# A minibinder at the helical surface of a phosphotransferase IIA component

The target is the lichenan-specific phosphotransferase enzyme IIA component, part of a bacterial sugar uptake system. Its binding site is a largely helical surface where exposed hydrophobic side chains lie between acidic residues.

Target sequence: MMTTAEQIPFQLILNSGNARSFAMEALQFAKQGKMAEADEAMAKAKEAINEAHHFQTELIQSEARGEKTEISVLLIHAQDHLMNAITVKELAAEFIDLYKKLEAKGE

Starting binder, 83 residues: SEEFKKVIKQVRELIEALKEEAREAAAAGPGSDSKLLTSVLRMFAELAEKLLADLRKAQKQGDYAALEELKRELNRKKNAVQW

Predicted structure:
């Protein structure tokens, strides 16, 4: 069993990585014209970001209670993963909207 | 079955790479950052071992739909550990 201190960076990296991957999968589905599958993959990306946010929120609330978590390079890296996943998801959503508009125009 | 063998080989390679990185992190010293990295890498290796078990089950069942989902799961784990 992992300790709480090990669990947070692990869960941040895992869920952020999943979110980024789901967003890229959604983009690939949209490129193929598979818009329902694209929307489903984006929903999974959102779920993964929400899960990562729960661990981030716990960190913030723990510090507000005076329970400081030691900052490590791995925890900082985990935060980068979350920010990157959010950015990739937002950009993938814009590209998916563009592919939807292009498909409708070409018909 | 050749497709199953190919993906199983890739998952085994990922497991070995993660275990090697964990050994290197453990050997870097007794510091808390070294211990944390070691633990996190070992947890990802455990996830990859579960993926291997799922692949072997799908292989025995000839379940190619499961194979396609497990291939996506492999890609997700590889992407998650790129740092």
């Amino acid at each position: 069993m992992m300790t709480t201190a090990e669990q947070i960076p692990f869960q941040l990296i895992l869920n952020s990585g999943n979110a980024r991957s789901f967003a890229m999968e959604a983009l690939q589905f949209a490129k193929q014209g598979k818009m329902a599958e694209a929307d489903e993959a984006m929903a999974k990306a959102k779920e993964a970001i929400n899960e990562a946010h729960h661990f981030q929120t716990e960190l913030i609330q723990s510090e507000a209670r005076g329970e400081k978590t030691e900052i490590s390079v791995l925890l900082i890296h985990a935060q980068d993963h979350l920010m990157n996943a959010i950015t990739v998801k937002e950009l993938a959503a814009e590209f998916i909207d563009l592919y939807k508009k292009l498909e409708a125009k070409g018909e | 079955s050749e497709e199953f063998k190919k993906v199983i080989k890739q998952v085994r390679e990922l497991i070995e790479a993660l275990k090697e990185e964990a050994r290197e992190a453990a050997a870097a010293g007794p510091g808390s950052d070294s211990k944390l990295l070691t633990s996190v890498l070992r947890m990802f290796a455990e996830l990859a071992e579960k993926l291997l078990a799922d692949l072997r089950k799908a292989q025995k069942q000839g379940d190619y739909a499961a194979l396609e989902e497990l291939k996506r799961e492999l890609n997700r784990k590889k992407n998650a550990v790129q740092w």

Target Pro9, Phe10, Ile13, Leu14 and Leu74 form the hydrophobic centre, bordered by Glu6 and a loop running from Glu70 to Ser72. The binder's second helix covers this centre, while its third reaches target Ser21, Phe22 and Glu25.

Structures and binding changes are computed rather than measured, reflecting how a prediction model rates each variant's interface. Each variant adds binder mutations to the baseline, the best design so far, and they are carried forward only where stated.

## The hydrophobic centre and its flanks

The first variant combines Ser32Asp, Met43Arg and Asn79Ile. In the starting binder, Ser32 grazes target Glu70, Met43 rests against Met2 and Phe10, and Asn79 hydrogen-bonds to Ser21. The result is a large predicted loss, with no reliable placement of the binder. Isoleucine cannot keep the hydrogen bond, which may contribute.

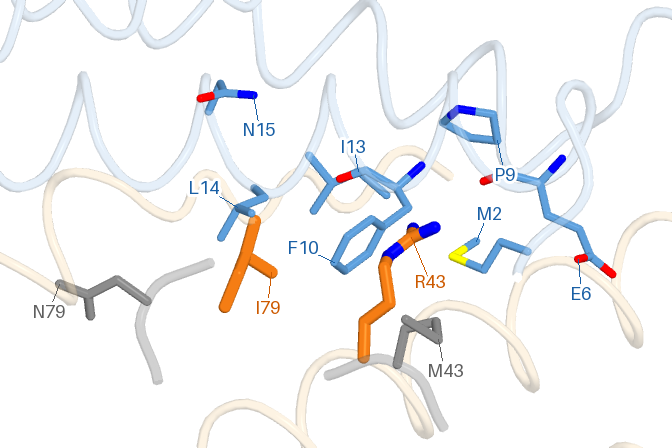
Met43Arg and Asn79Ile are laid onto the baseline pose, with old side chains gray, new ones orange, and target residues, including Met2 and Phe10, blue. In every panel, a dashed line is a polar contact in that particular model; a bond that most other predictions lack is treated as absent in the text.

Ser32Ala, Leu47Val and Arg76Met alter the light contact with target Glu70, a leucine lying on Phe10 and Leu14, and an arginine that meets Ser21 and Phe22 while forming a salt bridge with Glu25. This variant scores far below the baseline, and its pose is uncertain. Valine's shorter reach and the missing positive charge are both plausible causes.

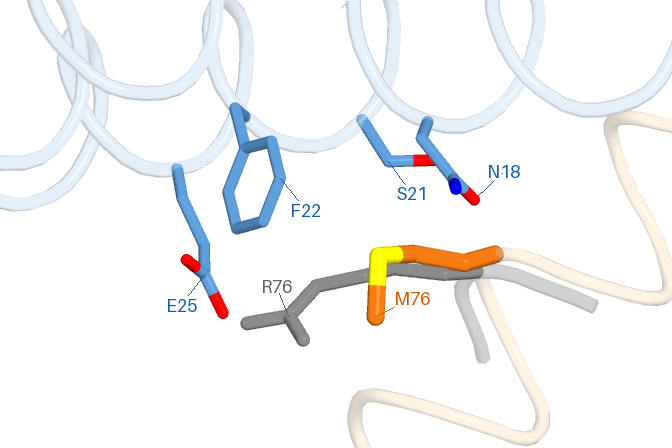
Arg76Met is shown with target Ser21, Phe22 and Glu25.

Leu36Met replaces a side chain touching target Glu6, Pro9 and Leu74. With it come Asn79Leu, at the partner of target Ser21, and Ala80Gly, at a residue that skims Ile13, Gly17 and His81. The predicted effect is strongly negative. No dependable complex emerges, though leucine lacks asparagine's polar amide and glycine may loosen the third helix.

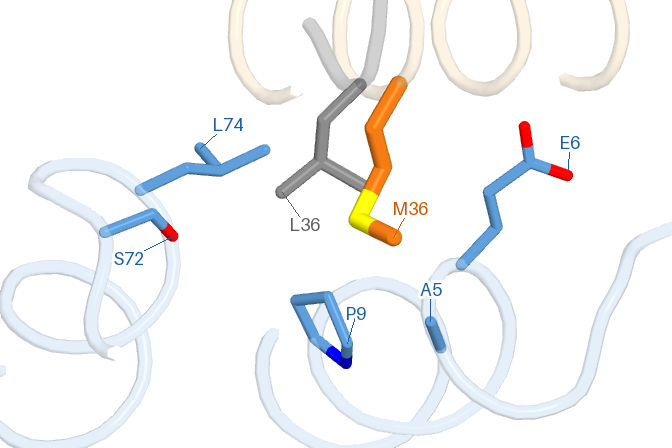
Leu36Met is laid onto the baseline pose near target Glu6, Pro9 and Leu74.

Ser32Asp, beside target Glu70, next accompanies Arg42Asp and Ala66Asn, at positions without lasting target contact. Predicted binding is essentially unchanged. Binder Asp32 now sits near the like charge of Glu70, so this edge appears to tolerate some repulsion. By inference, the first variant's loss owes more to its mutations at 43 or 79.

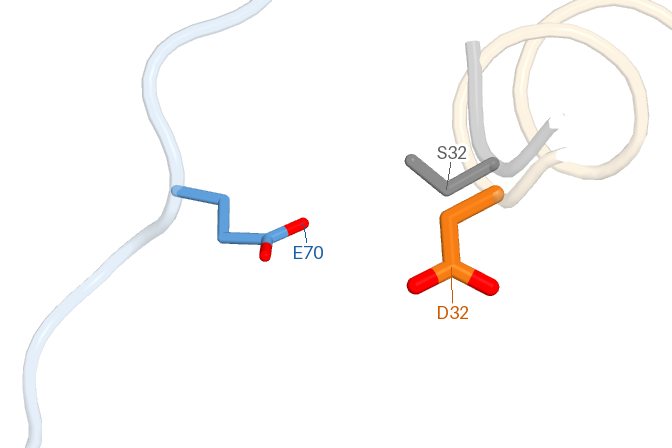
Ser32Asp is shown with target Glu70.

Binder Ser39 hydrogen-bonds to target Glu6, Val40 sits against Phe10 and Leu74, and Arg76 pairs with Glu25. Mutating them together, as Ser39Ala, Val40Ile and Arg76Val, gives a much poorer predicted binder that cannot be placed with confidence. Removing two polar interactions and adding bulk at the centre could each play a part.

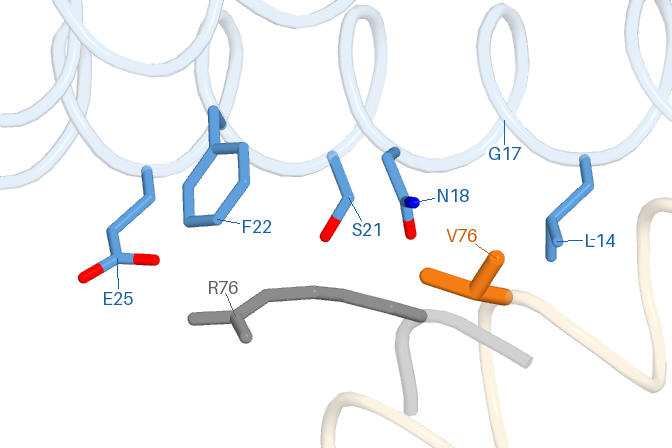
Arg76Val appears with target Ser21, Phe22 and Glu25.

Met43Leu changes the residue on target Met2 and Phe10, while Gln82Leu and Trp83Gly change the binder's tail. There Gln82 brushes target His77 and His81, and Trp83 leans on Ile13 and His77. A predicted loss follows, and the binding geometry is unresolved. Glycine offers nothing in place of tryptophan's broad ring, so the tail may lose its hold.

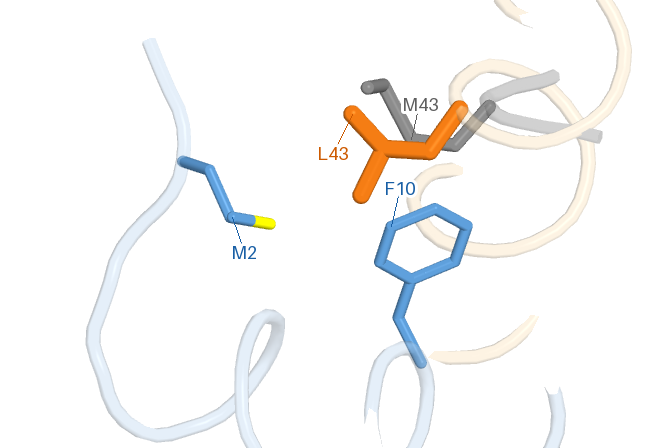
Met43Leu is shown with target Met2 and Phe10.

Ser39Asp, Val40Leu and Phe44Leu run along the second helix, where the original residues meet target Glu6, the Phe10 and Leu74 pair, and the cluster of Phe10, Ile13 and Leu14, respectively. The variant scores far below the baseline and has no trustworthy pose. Aspartate may repel Glu6, and the leucines, although hydrophobic, may fit poorly around Phe10.

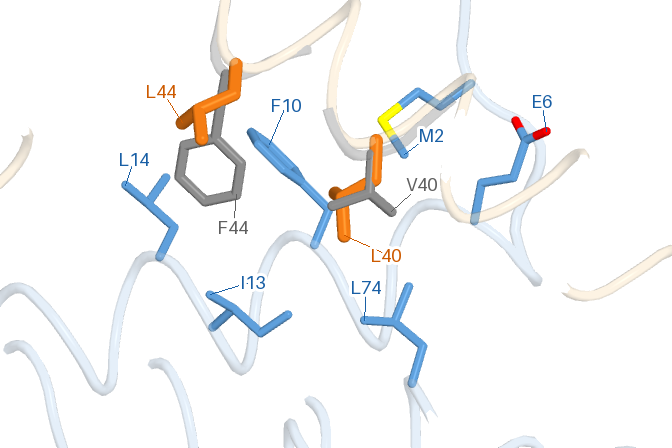
Val40Leu and Phe44Leu are laid onto the baseline pose with target Phe10, Ile13, Leu14 and Leu74.

Ser32Thr, Leu37Ile and Leu47Met affect the binder's contacts with target Glu70, with Leu74, and with Phe10 and Leu14, respectively. The predicted effect is negative. Each new residue keeps the same partners, and binder Asp33 gains packing against target Ser72, so the contacts do not explain the loss.

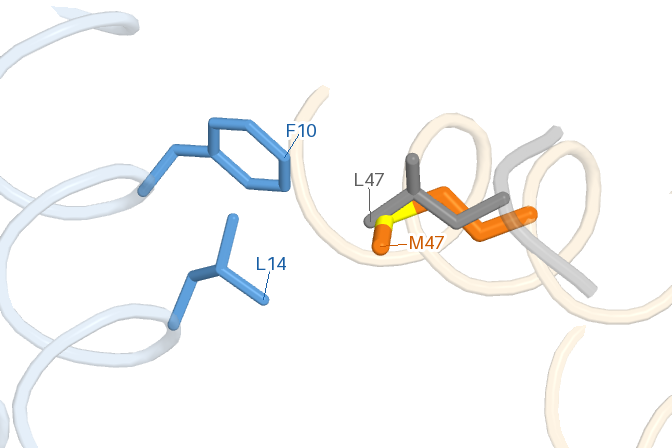
Leu47Met appears with target Phe10 and Leu14.

## The rim, from target Glu6 to Ser21

Val11Ala lies away from the interface, Leu36Glu replaces the leucine on target Glu6, Pro9 and Leu74, and Ser39Ala removes the hydroxyl bonded to Glu6. The variant scores about level with the baseline. Binder Glu36 still meets Pro9 and Leu74 and hydrogen-bonds to target Ser72, Ala39 stays against Glu6, and binder Lys77 reaches target Leu14. Either the serine's hydrogen bond matters little or the new contacts offset its removal.

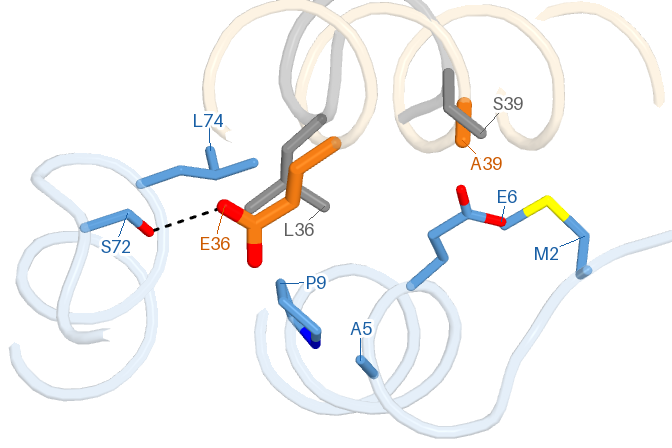
Leu36Glu and Ser39Ala are shown with target Glu6, Pro9, Ser72 and Leu74.

Asp33Ala, Met43Val and Asn79Tyr change a faint contact with target Ser72, the packing on Met2 and Phe10, and the hydrogen bond to Ser21. This is a poorer predicted binder. Ala33 loses touch with the target, Val43 keeps both partners, and Tyr79 lies against target Gly17, Arg20 and His81. Binder Gln82 also gains a backbone hydrogen bond to target His77, and Trp83 reaches Leu74. These additions apparently fail to repay the lost polar contacts or the shorter side chain at 43.

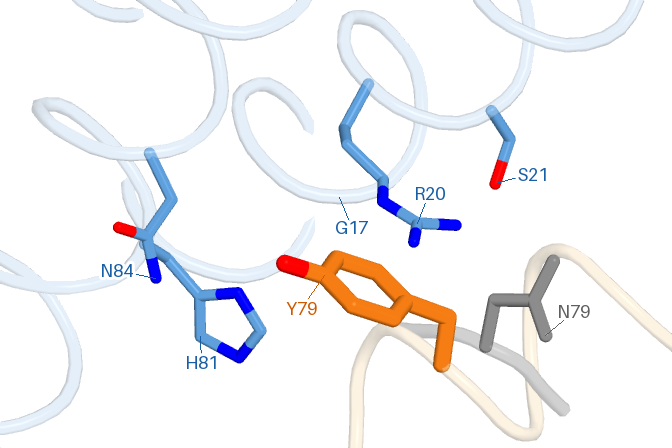
Asn79Tyr appears with target Gly17, Arg20, Ser21 and His81.

Leu37Phe, Ser39Lys and Met43Arg replace the residues facing target Leu74, Glu6, and the Met2 and Phe10 pair. Together they bring a predicted gain, and all three enter the baseline. Phe37 stays on Leu74, Lys39 lies along Met2 and Glu6 and forms a salt bridge with the latter, and Arg43 retains methionine's partners. Binder Leu36 loses target Pro9. Positive charge plausibly suits this acidic rim, with the long side chains still supplying hydrocarbon for packing, but no single mutation can be credited. Met43Arg also occurs in the first variant, so its company evidently matters.

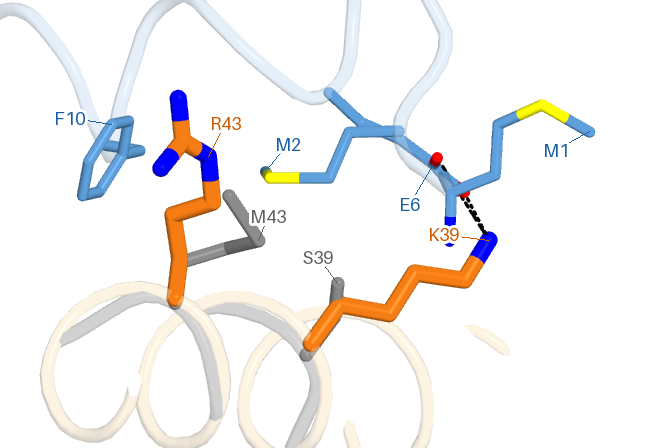
Met43Arg and Ser39Lys are shown with target Met2, Glu6 and Phe10.

On this baseline, Leu36 touches target Glu6 and Leu74, Val40 touches Phe10 and Leu74, and Arg43 touches Met2 and Phe10. Leu36Glu, Val40Ile and the reversion Arg43Met produce a large predicted loss. Glu36 keeps only Leu74, Ile40 adds Pro9, Met43 keeps the same partners, and binder Lys39 no longer packs against Glu6. Crowding at 40 would fit both earlier enlargements there, although the added acid and the removed arginine may also count.

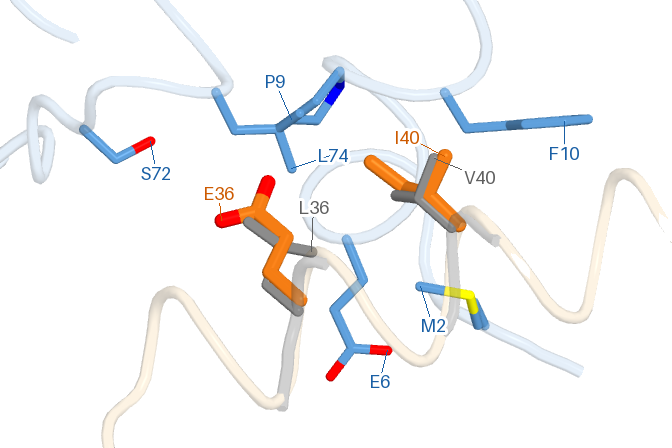
Leu36Glu and Val40Ile appear with target Glu6, Pro9, Phe10 and Leu74.

## The target's Ser72 loop and the adjoining helical face

Ser32Leu, Leu36Val and Lys39Ala change the serine grazing target Glu70, the leucine on Glu6 and Leu74, and the lysine that meets Met2 and pairs with Glu6. The variant scores far above the baseline and replaces it, carrying all three mutations forward.

Binder Leu32 now rests on target Glu70 and Ser72, while Val36 nestles among Glu6, Pro9, Ser72 and Leu74. Ala39 still touches Glu6, so the salt bridge is dispensable here. Binder Asp33 packs against target Val73 and hydrogen-bonds to its backbone, and Trp83 gains target Leu74. Smaller side chains at 36 and 39 may let the helix settle against the loop, where the larger Leu32 extends the contact.

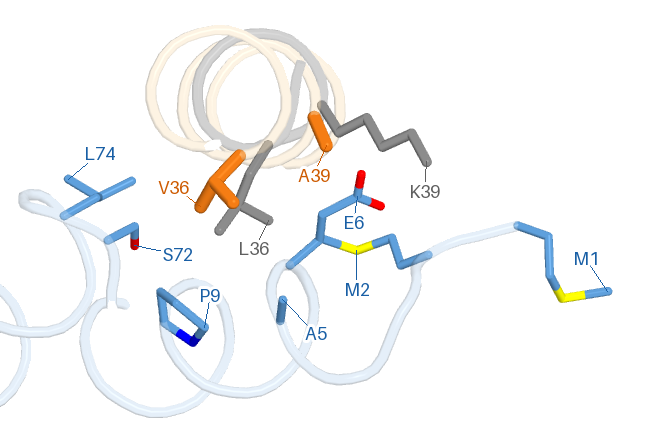
Leu36Val and Lys39Ala are shown with target Glu6, Pro9, Ser72 and Leu74.

Leu32Met alters the new contact with target Glu70 and Ser72. Alongside it, Phe44Leu and Leu47Val shrink two residues covering target Phe10 and Leu14, with Phe44 also meeting Ile13. The predicted effect is strongly negative, leaving no credible pose. Too little hydrophobic bulk over the centre is a likely reason, consistent with the earlier variants containing either of those two mutations.

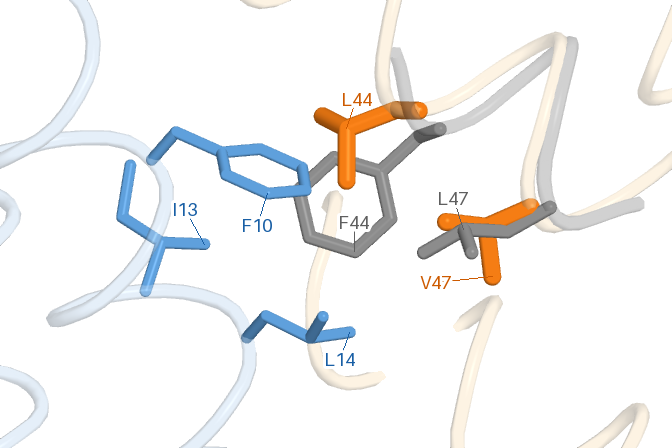
Phe44Leu and Leu47Val appear with target Phe10, Ile13 and Leu14.

Phe44Ala, Arg76Leu and Trp83Gln replace the ring on the target's hydrophobic centre, the arginine at Ser21, Phe22 and Glu25, and the tryptophan on Ile13 and Leu74. The outcome is a far poorer predicted binder whose position is uncertain. Separate parts of the interface are probably disturbed at once, and their shares cannot be distinguished.

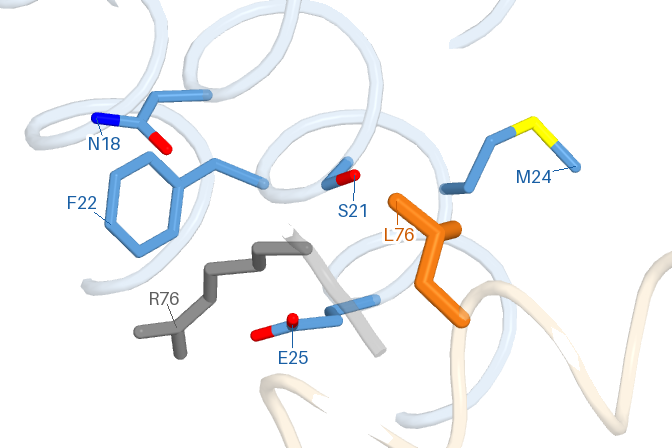
Arg76Leu is laid onto the baseline pose beside target Ser21, Phe22 and Glu25.

Binder Asp33 engages target Ser72 and Val73, Lys35 just reaches Glu6, and Val36 sits among Glu6, Pro9, Ser72 and Leu74. With Asp33Met, Lys35Tyr and Val36Met, the design scores far below the baseline. The new contacts cannot be read reliably, but methionine at 33 cannot reproduce aspartate's hydrogen bond to the target backbone, and at 36 it may be too long.

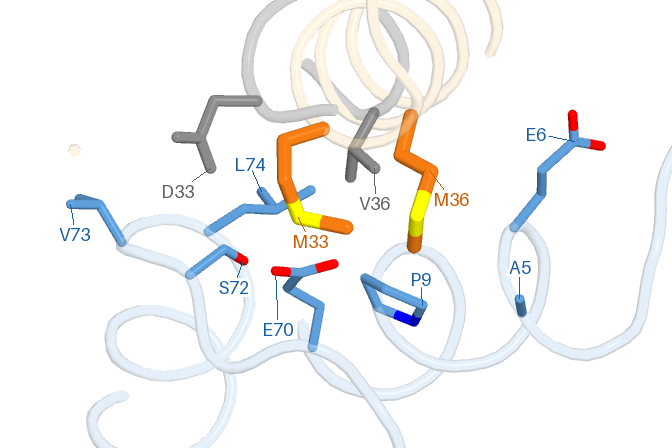
Val36Met and Asp33Met are shown with target Pro9, Ser72, Val73 and Leu74.

Glu20Gln, away from the interface, joins Lys35Arg, at the fringe of target Glu6, and Val36Leu, which reverts the valine between that residue and the loop. The predicted loss is large. Arg35 still only brushes Glu6, while Leu36 keeps Glu6 but loses Pro9, Ser72 and Leu74. Binder Arg43 also loses a hydrogen bond to target Gln7, and Trp83 leaves Leu74. The longer leucine seems to unseat the helix, with effects well beyond its own position.

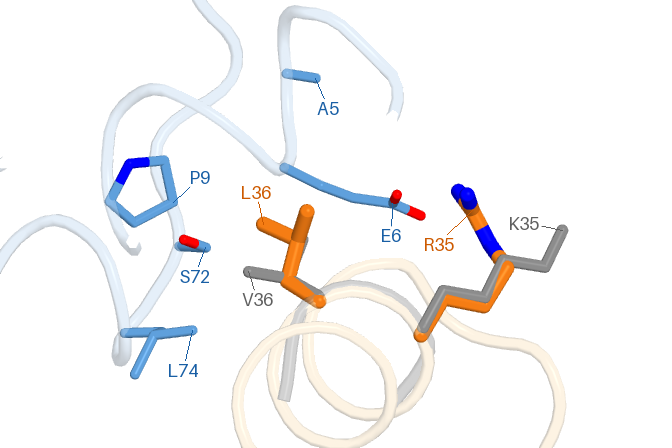
Val36Leu and Lys35Arg appear with target Glu6, Pro9, Ser72 and Leu74.

Lys35Arg, again at the light contact with target Glu6, is combined with Arg12Glu and Ala17Ser, at first-helix positions that make no persistent target contact. The predicted effect is about neutral, and the baseline stands. Binder Arg35 forms a salt bridge with target Glu70 to no evident benefit, perhaps because water competes for charges at the edge. Its tolerance here points to Val36Leu as the likelier cause of the preceding loss.

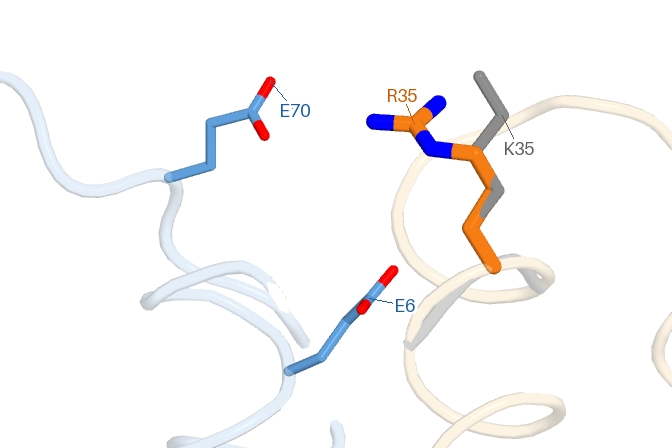
Lys35Arg is shown with target Glu6 and Glu70.

## The interface as a whole

The best design carries Ser32Leu, Leu36Val, Leu37Phe, Ser39Ala and Met43Arg relative to the start. It is a far better predicted binder, with a confidently modelled interface.

Final sequence: SEEFKKVIKQVRELIEALKEEAREAAAAGPGLDSKVFTAVLRRFAELAEKLLADLRKAQKQGDYAALEELKRELNRKKNAVQW

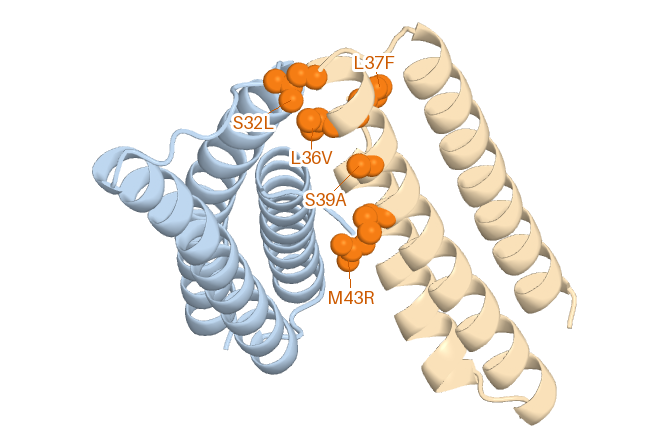
The final complex shows the target in pale blue and the binder in pale orange, with side chains that differ from the start as orange spheres.

The predictions favor a second helix that fits closely over the target's hydrophobic centre, although every preference is inferred from mutations made in groups. Binder Val40, Phe44 and Leu47 cover target Phe10, Ile13, Leu14 and Leu74, supported by Phe37 and Trp83. Enlarging position 40 or shrinking 44, 47 or 83 consistently accompanies predicted losses.

Toward target Glu6 and the loop, the favored binder has compact Val36 and Ala39, a hydrophobic Leu32, and Asp33 to accept a hydrogen bond from the backbone of target Val73. Leucine and methionine at 36 are best avoided in this arrangement. At 43, arginine combines packing on target Met2 and Phe10 with a hydrogen bond to Gln7.

On the third helix, the predictions favor keeping Arg72 and Arg76 against target Glu25, and disfavor variants with hydrophobic replacements for Arg76 or Asn79. Extra salt bridges at the rim appear optional, and matter less to predicted binding than side chains of suitable size along the second helix.